# Editing a nanobody against a bacterial carrier domain-containing protein

The target is a bacterial carrier domain-containing protein: MNLTEQVLHVLDNALSLQGRATAFDRDTPLLGSLPELDSMAVLAVITGLENHFAITFSDDELHGAVFATVGSLCDLVEQSLARQAS

The starting nanobody, numbered sequentially rather than by an antibody scheme, is: EVQLVESGGGLVQPGGSLRLSCAASGFTVGNYFMYWVRQAPGKGLEWVSEIFPGTNITKYPQSVRGRFTISRDNAKNTLYLQMNSLRPEDTAVYYCAKATFYGSSIEEMFASGVRGQGTLVTVSS

This is the structural model for those sequences.
């Protein structure tokens, strides 16, 4: 699975989308388009991503713009993975 | 420094209204999930409202839906809670908070996050 597919799998599970995330892509809007994505849902997504990718996000990284699209969320994951490889 | 300061609490009769304010400094309220919780005497925390960053999407539990309205004034960097049709069971200390994504519950997120000192609302005859 590529990075985007892995992120979508985490989203599907964390938000209980029942497979709906398989139709998403990098341009799919999240915040404002998925009313399910409230603060507790975001916590579940972040926890899911941290566990899946074995990474930790700082609070400074976790503002609303990061959740604008699937693509912005993927970029966050990539940036964190790059930091850990260094 | 990051601060939140609540105000607007007081004594009100059942059926009355109050508007709570939460003045923020050190961050922009529009960029974050912001929420209100309350704690009645001898009880745990109860989430009562949330507003999404960058949008007008709001959420409420059934206990307050139709009576409470969260809003935000980005120019004043201030969060509001309009409380209508108040009942004695609404008596509590009310806190505003900026969401941080730590822990597994609202209690843990609130305890680890940025929050105000609280403002007391007493609803009594």
């Amino acid at each position: 699975m590529n990075l985007t597919e892995q992120v979508l799998h985490v989203l599907d599970n964390a938000l209980s989308l029942q497979g709906r995330a398989t139709a998403f892509d990098r341009d799919t809007p999240l915040l404002g388009s998925l009313p399910e994505l409230d603060s507790m849902a975001v916590l579940a997504v972040i926890t899911g991503l941290e566990n899946h990718f074995a990474i930790t996000f700082s609070d400074d990284e976790l503002h609303g713009a990061v959740f604008a699209t699937v693509g912005s969320l993927c970029d966050l994951v990539e940036q964190s993975l790059a930091r850990q490889a260094s | 420094e990051v601060q939140l300061v609540e105000s607007g609490g007081g004594l009100v009769q059942p059926g009355g209204s109050l508007r709570l304010s939460c003045a923020a400094s050190g961050f922009t309220v529009g960029n974050y999930f912001m929420y209100w919780v309350r704690q009645a005497p001898g009880k745990g925390l109860e989430w009562v409202s949330e507003i999404f960053p960058g949008t007008n999407i709001t959420k409420y539990p059934q206990s307050v839906r139709g009576r409470f309205t969260i809003s935000r004034d980005n120019a004043k960097n201030t969060l509001y809670l309009q409380m209508n049709s108040l009942r004695p069971e609404d008596t509590a200390v009310y806190y505003c908070a900026k969401a941080t994504f730590y822990g597994s519950s609202i209690e843990e997120m609130f305890a680890s996050g940025v929050r105000g000192q609280g403002t007391l609302v007493t609803v009594s005859s």

All structures and binding outcomes here are computed, not measured.

## 1. E50I/F52S/I57L

In the binder's CDR2 loop, Glu50 hydrogen-bonds to target Ser39, Phe52 covers target Leu31, Leu37 and Asp38, and Ile57 meets target Gly32. Is E50I/F52S/I57L likely to strengthen binding?

No, it is predicted to weaken it greatly, so the starting design remains the parent for further edits. No reliable pose emerges, but losing both hydrogen bonds and an aromatic ring is a plausible cause.

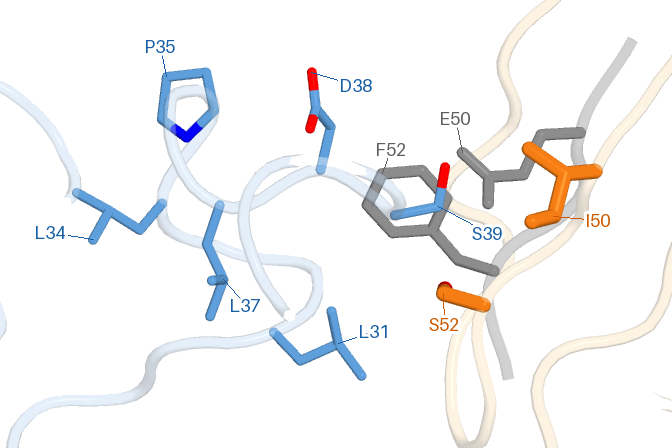
F52S and E50I near target Leu31, Asp38 and Ser39, with old side chains gray, new ones orange and target residues blue. These views use one predicted model apiece and draw its polar contacts as dashes; the text counts only contacts that most of the models share.

## 2. F33L/P53W

Binder Phe33, in CDR1, rests against target Leu31, Asp38, Ser39 and Val42, and binder Pro53 against target Leu31 and Gly64. After F33L/P53W, does the nanobody bind more or less tightly?

Less tightly, the prediction suggests. Its placement is uncertain; leucine may underfill the ring's space, or tryptophan may crowd CDR2.

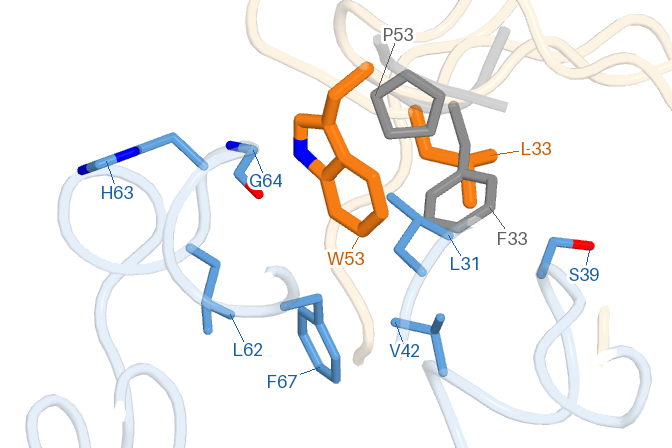
P53W and F33L beside target Leu31, Val42 and Gly64.

## 3. S104P/I106L

In CDR3, Ser104 grazes target Met40 and Leu43, while Ile106 grazes only that methionine. Is S104P/I106L a help, a hindrance or neither?

A predicted hindrance, with no dependable pose. Such faint contacts explain little, though proline might distort the loop.

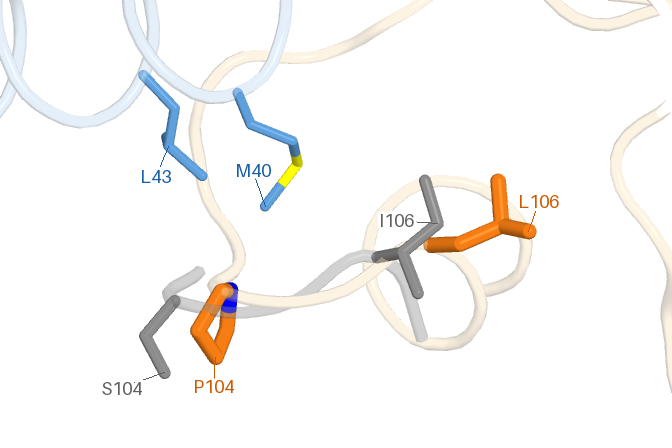
S104P and I106L with target Met40 and Leu43.

## 4. Y32W/F52I/I106R

Binder Tyr32 touches target His63, binder Phe52 covers target Leu31, Leu37 and Asp38, and binder Ile106 hardly reaches target Met40. With Y32W/F52I/I106R, would binding get stronger?

Yes, it is modelled as far stronger, and this candidate becomes the parent. Its Trp32 spans target Asp60, Leu62 and His63, and its Ile52 retains target Leu31 and Asp38. Its Arg106 takes over the salt bridge to target Asp38 from binder Lys59, hydrogen-bonds to target Ser39 and lies against target Met40. A broader ring and a long, positive side chain plausibly suit these patches, although no edit can take sole credit.

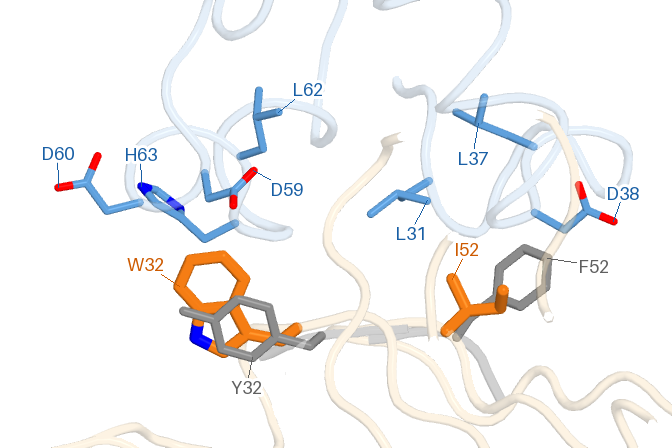
F52I and Y32W among target Leu31, Asp38, Asp60, Leu62 and His63.

## 5. F33P/K59G

Binder Phe33 sits against target Leu31, Asp38, Ser39 and Val42. Binder Lys59 touches the same aspartate and hydrogen-bonds to target Pro35's backbone. Which word fits binding with F33P/K59G: stronger or weaker?

Much weaker, by prediction. No trustworthy pose results, perhaps because proline and glycine are too small to replace those contacts.

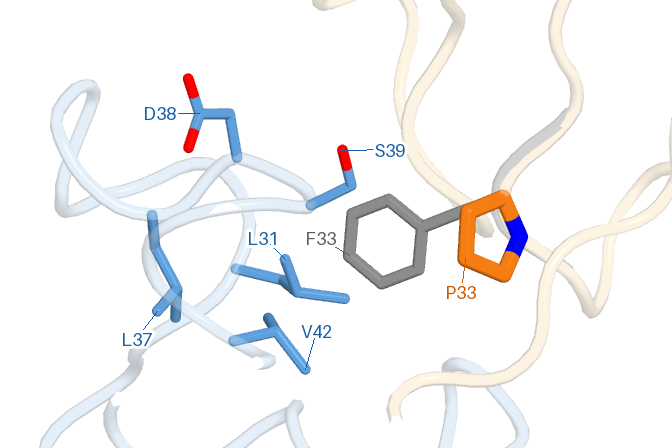
F33P, laid onto the parent's pose, near target Leu31, Asp38, Ser39 and Val42.

## 6. W32P/F101M/Y102F

Binder Trp32 covers target Asp60, Leu62 and His63. In CDR3, Phe101 nestles among target Ser39, Val42, Leu43 and Leu62, while Tyr102 brushes target Leu43. Does W32P/F101M/Y102F give the target a stronger partner than the parent?

No, a far weaker one is predicted, with its position unresolved. Giving up two well-packed aromatic side chains probably costs too much.

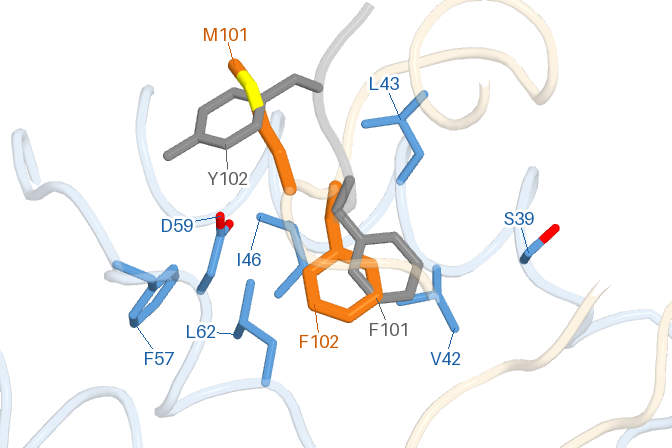
F101M and Y102F, laid onto the parent's pose, near target Val42, Leu43 and Leu62.

## 7. I52E/F101T

Binder Ile52 contacts target Leu31 and Asp38, and binder Phe101 occupies the largely hydrophobic patch around target Val42. Is I52E/F101T likely to improve binding?

No, predicted binding falls sharply. Without a credible pose, the reasons are guesses: glutamate may repel target Asp38, and threonine may leave the patch underfilled.

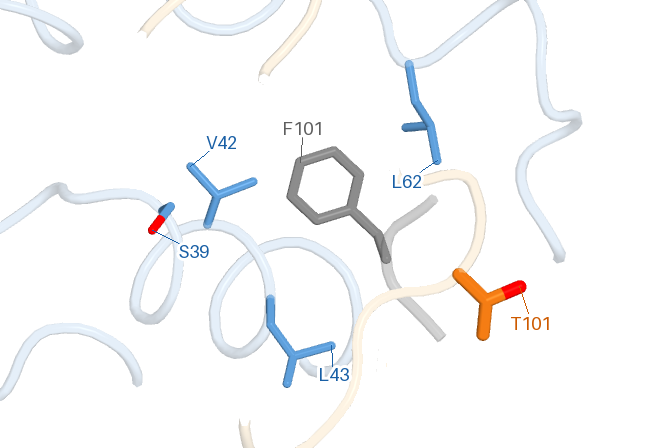
F101T facing target Ser39, Val42, Leu43 and Leu62.

## 8. W32Y/R106L

Binder Trp32 spans target Asp60, Leu62 and His63, while binder Arg106 engages target Asp38, Ser39 and Met40. After W32Y/R106L, is the grip tighter or looser?

Looser, as modelled. The new tyrosine keeps only target His63, and the leucine just skims target Met40. Gains elsewhere, including a salt bridge from binder Lys98 to target Asp59, apparently cannot repay the smaller ring and missing charge.

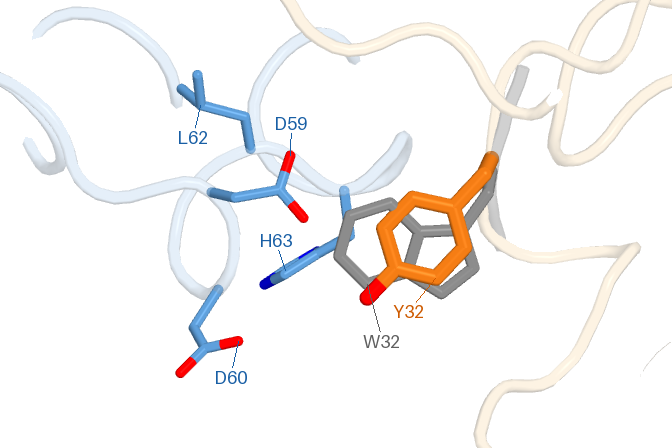
W32Y beside target Asp60, Leu62 and His63.

## 9. N31D/G54L

Binder Asn31 shares a backbone-to-backbone hydrogen bond with target Gly64, while Gly54 in CDR2 has no lasting contact. Does N31D/G54L help or hinder?

It helps predicted binding, and both edits join the parent. Binder Asp31 preserves the backbone bond, and binder Leu54 now leans on target Gly64 and Ala65. Added packing against these small helix residues is the likelier explanation, though the edits are not tested separately.

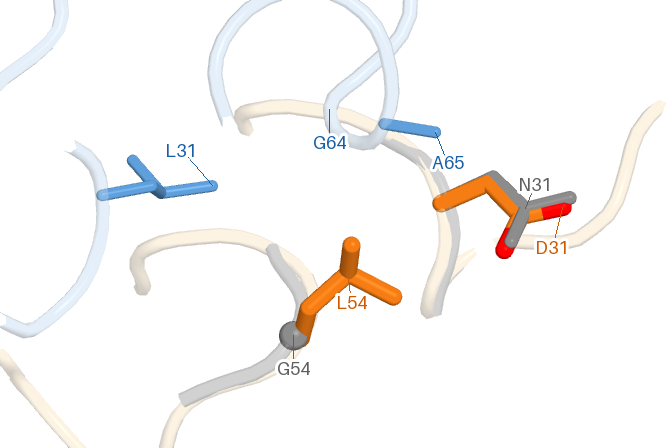
N31D and G54L near target Leu31, Gly64 and Ala65.

## 10. W32Y/S104A

Binder Trp32 lies across target Asp60, Leu62 and His63, and binder Ser104 skims target Met40 and Leu43. If the binder carried W32Y/S104A, would it hold on more strongly?

No, its hold is expected to weaken. The alanine skims the same residues, but the tyrosine reaches only target His63, and binder Phe33 and Tyr102 lose some packing. The smaller ring is the main suspect.

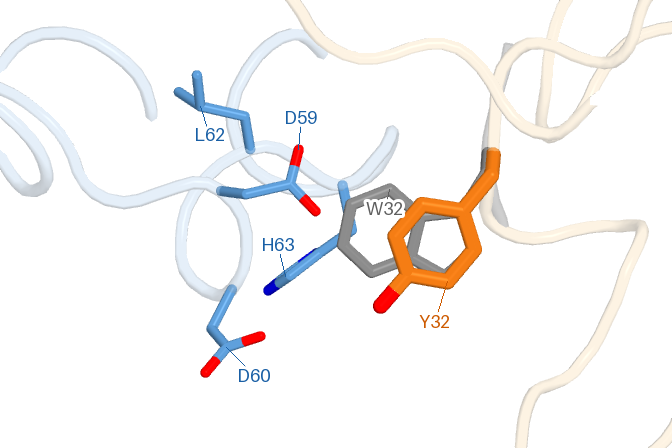
W32Y with target Asp59, Asp60, Leu62 and His63.

## 11. P53E/T100S/Y102R

Binder Pro53 touches target Gly64. Binder Thr100 and Tyr102 press against target Asp59, the tyrosine adding a hydrogen bond. Is binding with P53E/T100S/Y102R stronger or weaker?

Far weaker, as computed. Binder Glu53 hydrogen-bonds to the backbone of target Gly64 and Ala65, and binder Arg102 pairs with target Glu50 and bonds to target Phe57's backbone. However, neither edited CDR3 residue holds target Asp59, and packing is lost elsewhere. New polar links, which compete with water, may be poor compensation.

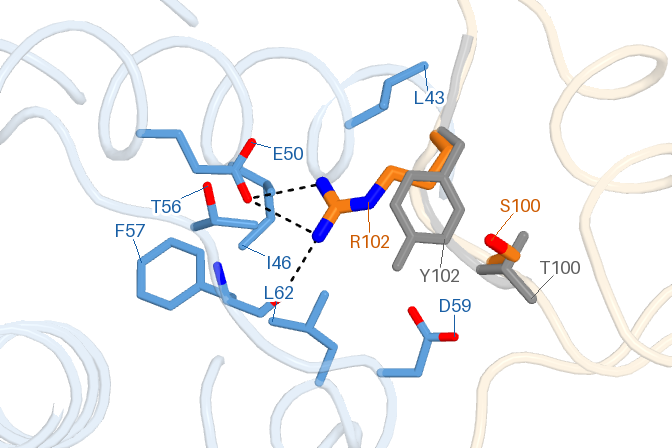
Y102R and T100S near target Glu50, Phe57 and Asp59.

## 12. W32S/R106I

Binder Trp32 covers the patch around target Leu62, and binder Arg106 pairs with target Asp38. Does W32S/R106I make a stronger partner?

No, a weaker one is predicted. The serine makes no stable contact, and the isoleucine scarcely reaches target Met40. Binder Lys59 and Lys98 gain salt bridges to target Asp38 and Asp59 respectively, seemingly too little to replace the ring and the arginine.

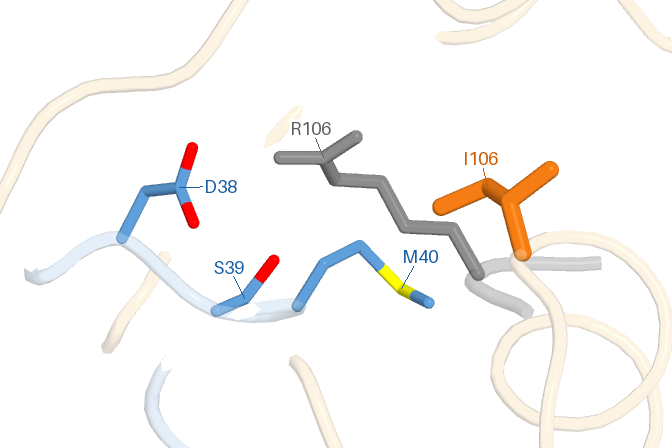
R106I beside target Asp38, Ser39 and Met40.

## 13. T55S/Y102W/R106N

Binder Thr55 brushes target Leu31 and Gly32, binder Tyr102 hydrogen-bonds to target Asp59, and binder Arg106 bonds to target Asp38 and Ser39. Is T55S/Y102W/R106N likely to strengthen binding?

No, a large loss is predicted. The new serine grazes target Gly32, while the tryptophan and asparagine rest on target Asp59 and Met40 respectively, without their predecessors' polar bonds. Those losses probably matter, along with binder Lys59 releasing target Pro35.

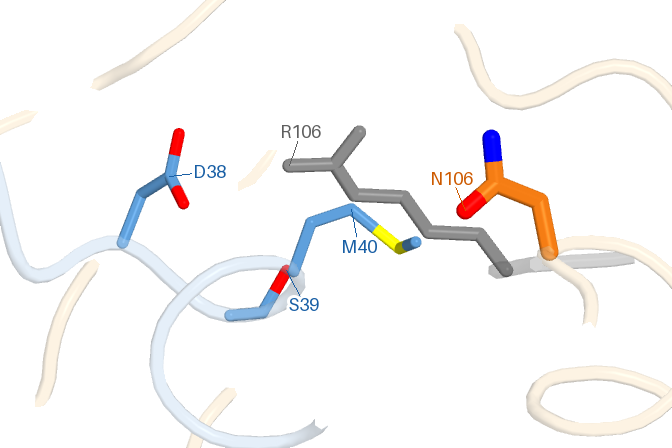
R106N facing target Asp38, Ser39 and Met40.

## 14. D31N/W32S/R106N

Binder Asp31 bonds to target Gly64's backbone, binder Trp32 covers the target's Leu62 patch, and binder Arg106 pairs with target Asp38. After D31N/W32S/R106N, does the nanobody bind more or less firmly?

Less firmly, in the model. Binder Asn31 adds contact with target His63 and hydrogen bonds to the backbone of target Gly64 and Ala65. But binder Ser32 disengages and binder Asn106 keeps only target Met40, which likely outweighs those gains.

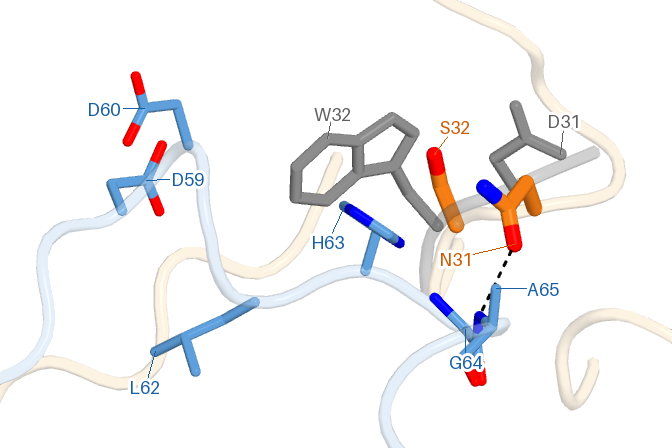
D31N and W32S near target Leu62, His63, Gly64 and Ala65.

## 15. I52M/R106L

Binder Ile52 meets target Leu31 and Asp38, while binder Arg106 holds target Asp38, Ser39 and Met40. What is the verdict on I52M/R106L: help or hindrance?

A hindrance to predicted binding. The new methionine keeps the isoleucine's partners, whereas the leucine merely brushes target Met40. That points to the arginine's lost salt bridge and hydrogen bond.

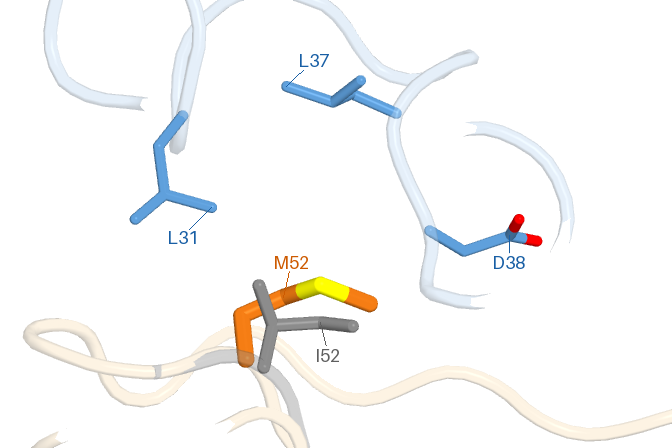
I52M against target Leu31, Leu37 and Asp38.

## 16. D31N/F33R/S105F

Binder Asp31 bonds to target Gly64, binder Phe33 sits among target Leu31, Asp38, Ser39, Val42 and Phe67, and binder Ser105 grazes target Met40 and Leu43. Would D31N/F33R/S105F make binding stronger?

No, it is expected to become much weaker, and no convincing pose appears. Burying arginine's charge in a partly hydrophobic site may be responsible.

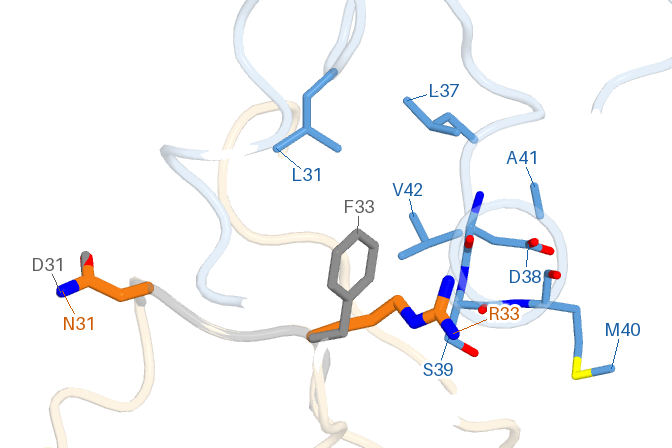
F33R and D31N, laid onto the parent's pose, near target Leu31, Asp38 and Val42.

## 17. E50K/T55Q

Binder Glu50 hydrogen-bonds to target Ser39 but lies near the like-charged target Asp38, and binder Thr55 skims target Leu31 and Gly32. Is the E50K/T55Q candidate stronger or weaker?

Far weaker, the prediction says, with no settled pose. Lysine would remove the repulsion, but it cannot accept hydrogen bonds as glutamate does, which may matter more.

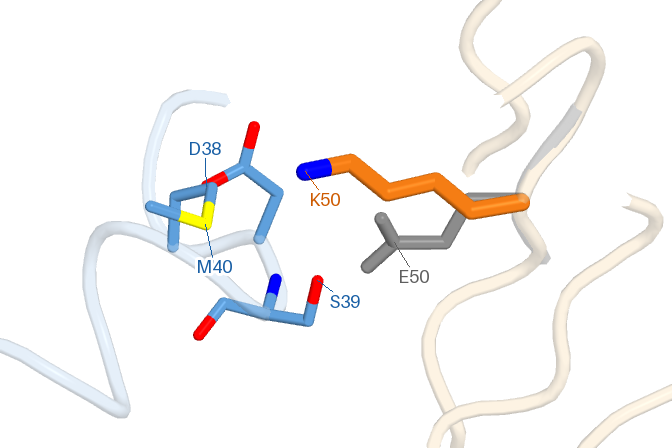
E50K, laid onto the parent's pose, beside target Asp38, Ser39 and Met40.

## 18. A99P/A111E

Neither Ala99 nor Ala111 in CDR3 consistently touches the target. Does A99P/A111E offer it a stronger partner than the parent?

Yes, a stronger one is predicted, and both edits stay. Neither new residue makes a lasting contact, so direct interactions do not explain the gain. Binder Tyr35 and Met109 gain contacts with target Ser39, while binder Phe33, Glu50 and Tyr102 shed some packing, perhaps reflecting a shift in loop shape.

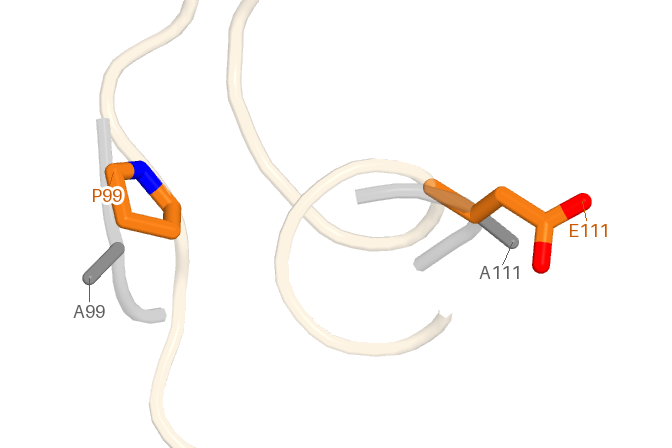
A99P and A111E, with no target residue close enough to draw.

## The resulting design

The best design carries N31D/Y32W/F52I/G54L/A99P/I106R/A111E and is predicted to bind far better than the start, through a confidently modelled interface: EVQLVESGGGLVQPGGSLRLSCAASGFTVGDWFMYWVRQAPGKGLEWVSEIIPLTNITKYPQSVRGRFTISRDNAKNTLYLQMNSLRPEDTAVYYCAKPTFYGSSREEMFESGVRGQGTLVTVSS

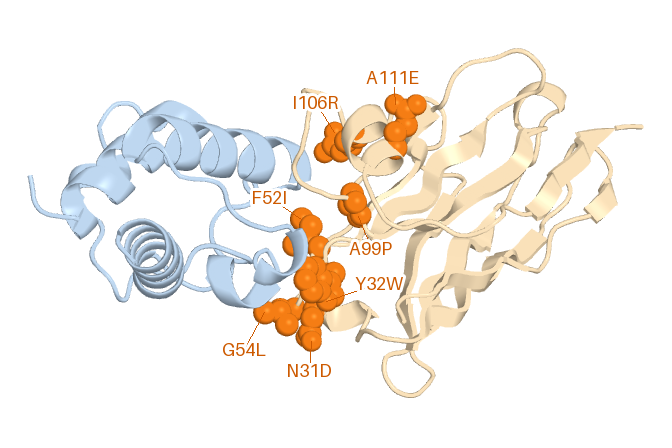
The final complex, with the target pale blue, the binder pale orange and side chains that differ from the start as orange spheres.

## What this target wants

Every candidate combines edits, so preferences at single positions are inferences. The predictions favor aromatic binder residues, Phe33 and Phe101, around target Val42, and a broad Trp32 across target Asp60, Leu62 and His63. Around target Asp38 and Ser39, they favor polar partners: binder Arg106 for a salt bridge and binder Glu50 for hydrogen bonds.

Hydrophobic side chains at binder positions 52 and 54 appear to suit the surface, as does Thr100 against target Asp59, while binder Pro99 and Glu111 may help indirectly. The predictions disfavor shrinking the aromatic anchors, putting charge at binder positions 33 or 52, and trading away binder Glu50 or Arg106, even when new contacts appear elsewhere.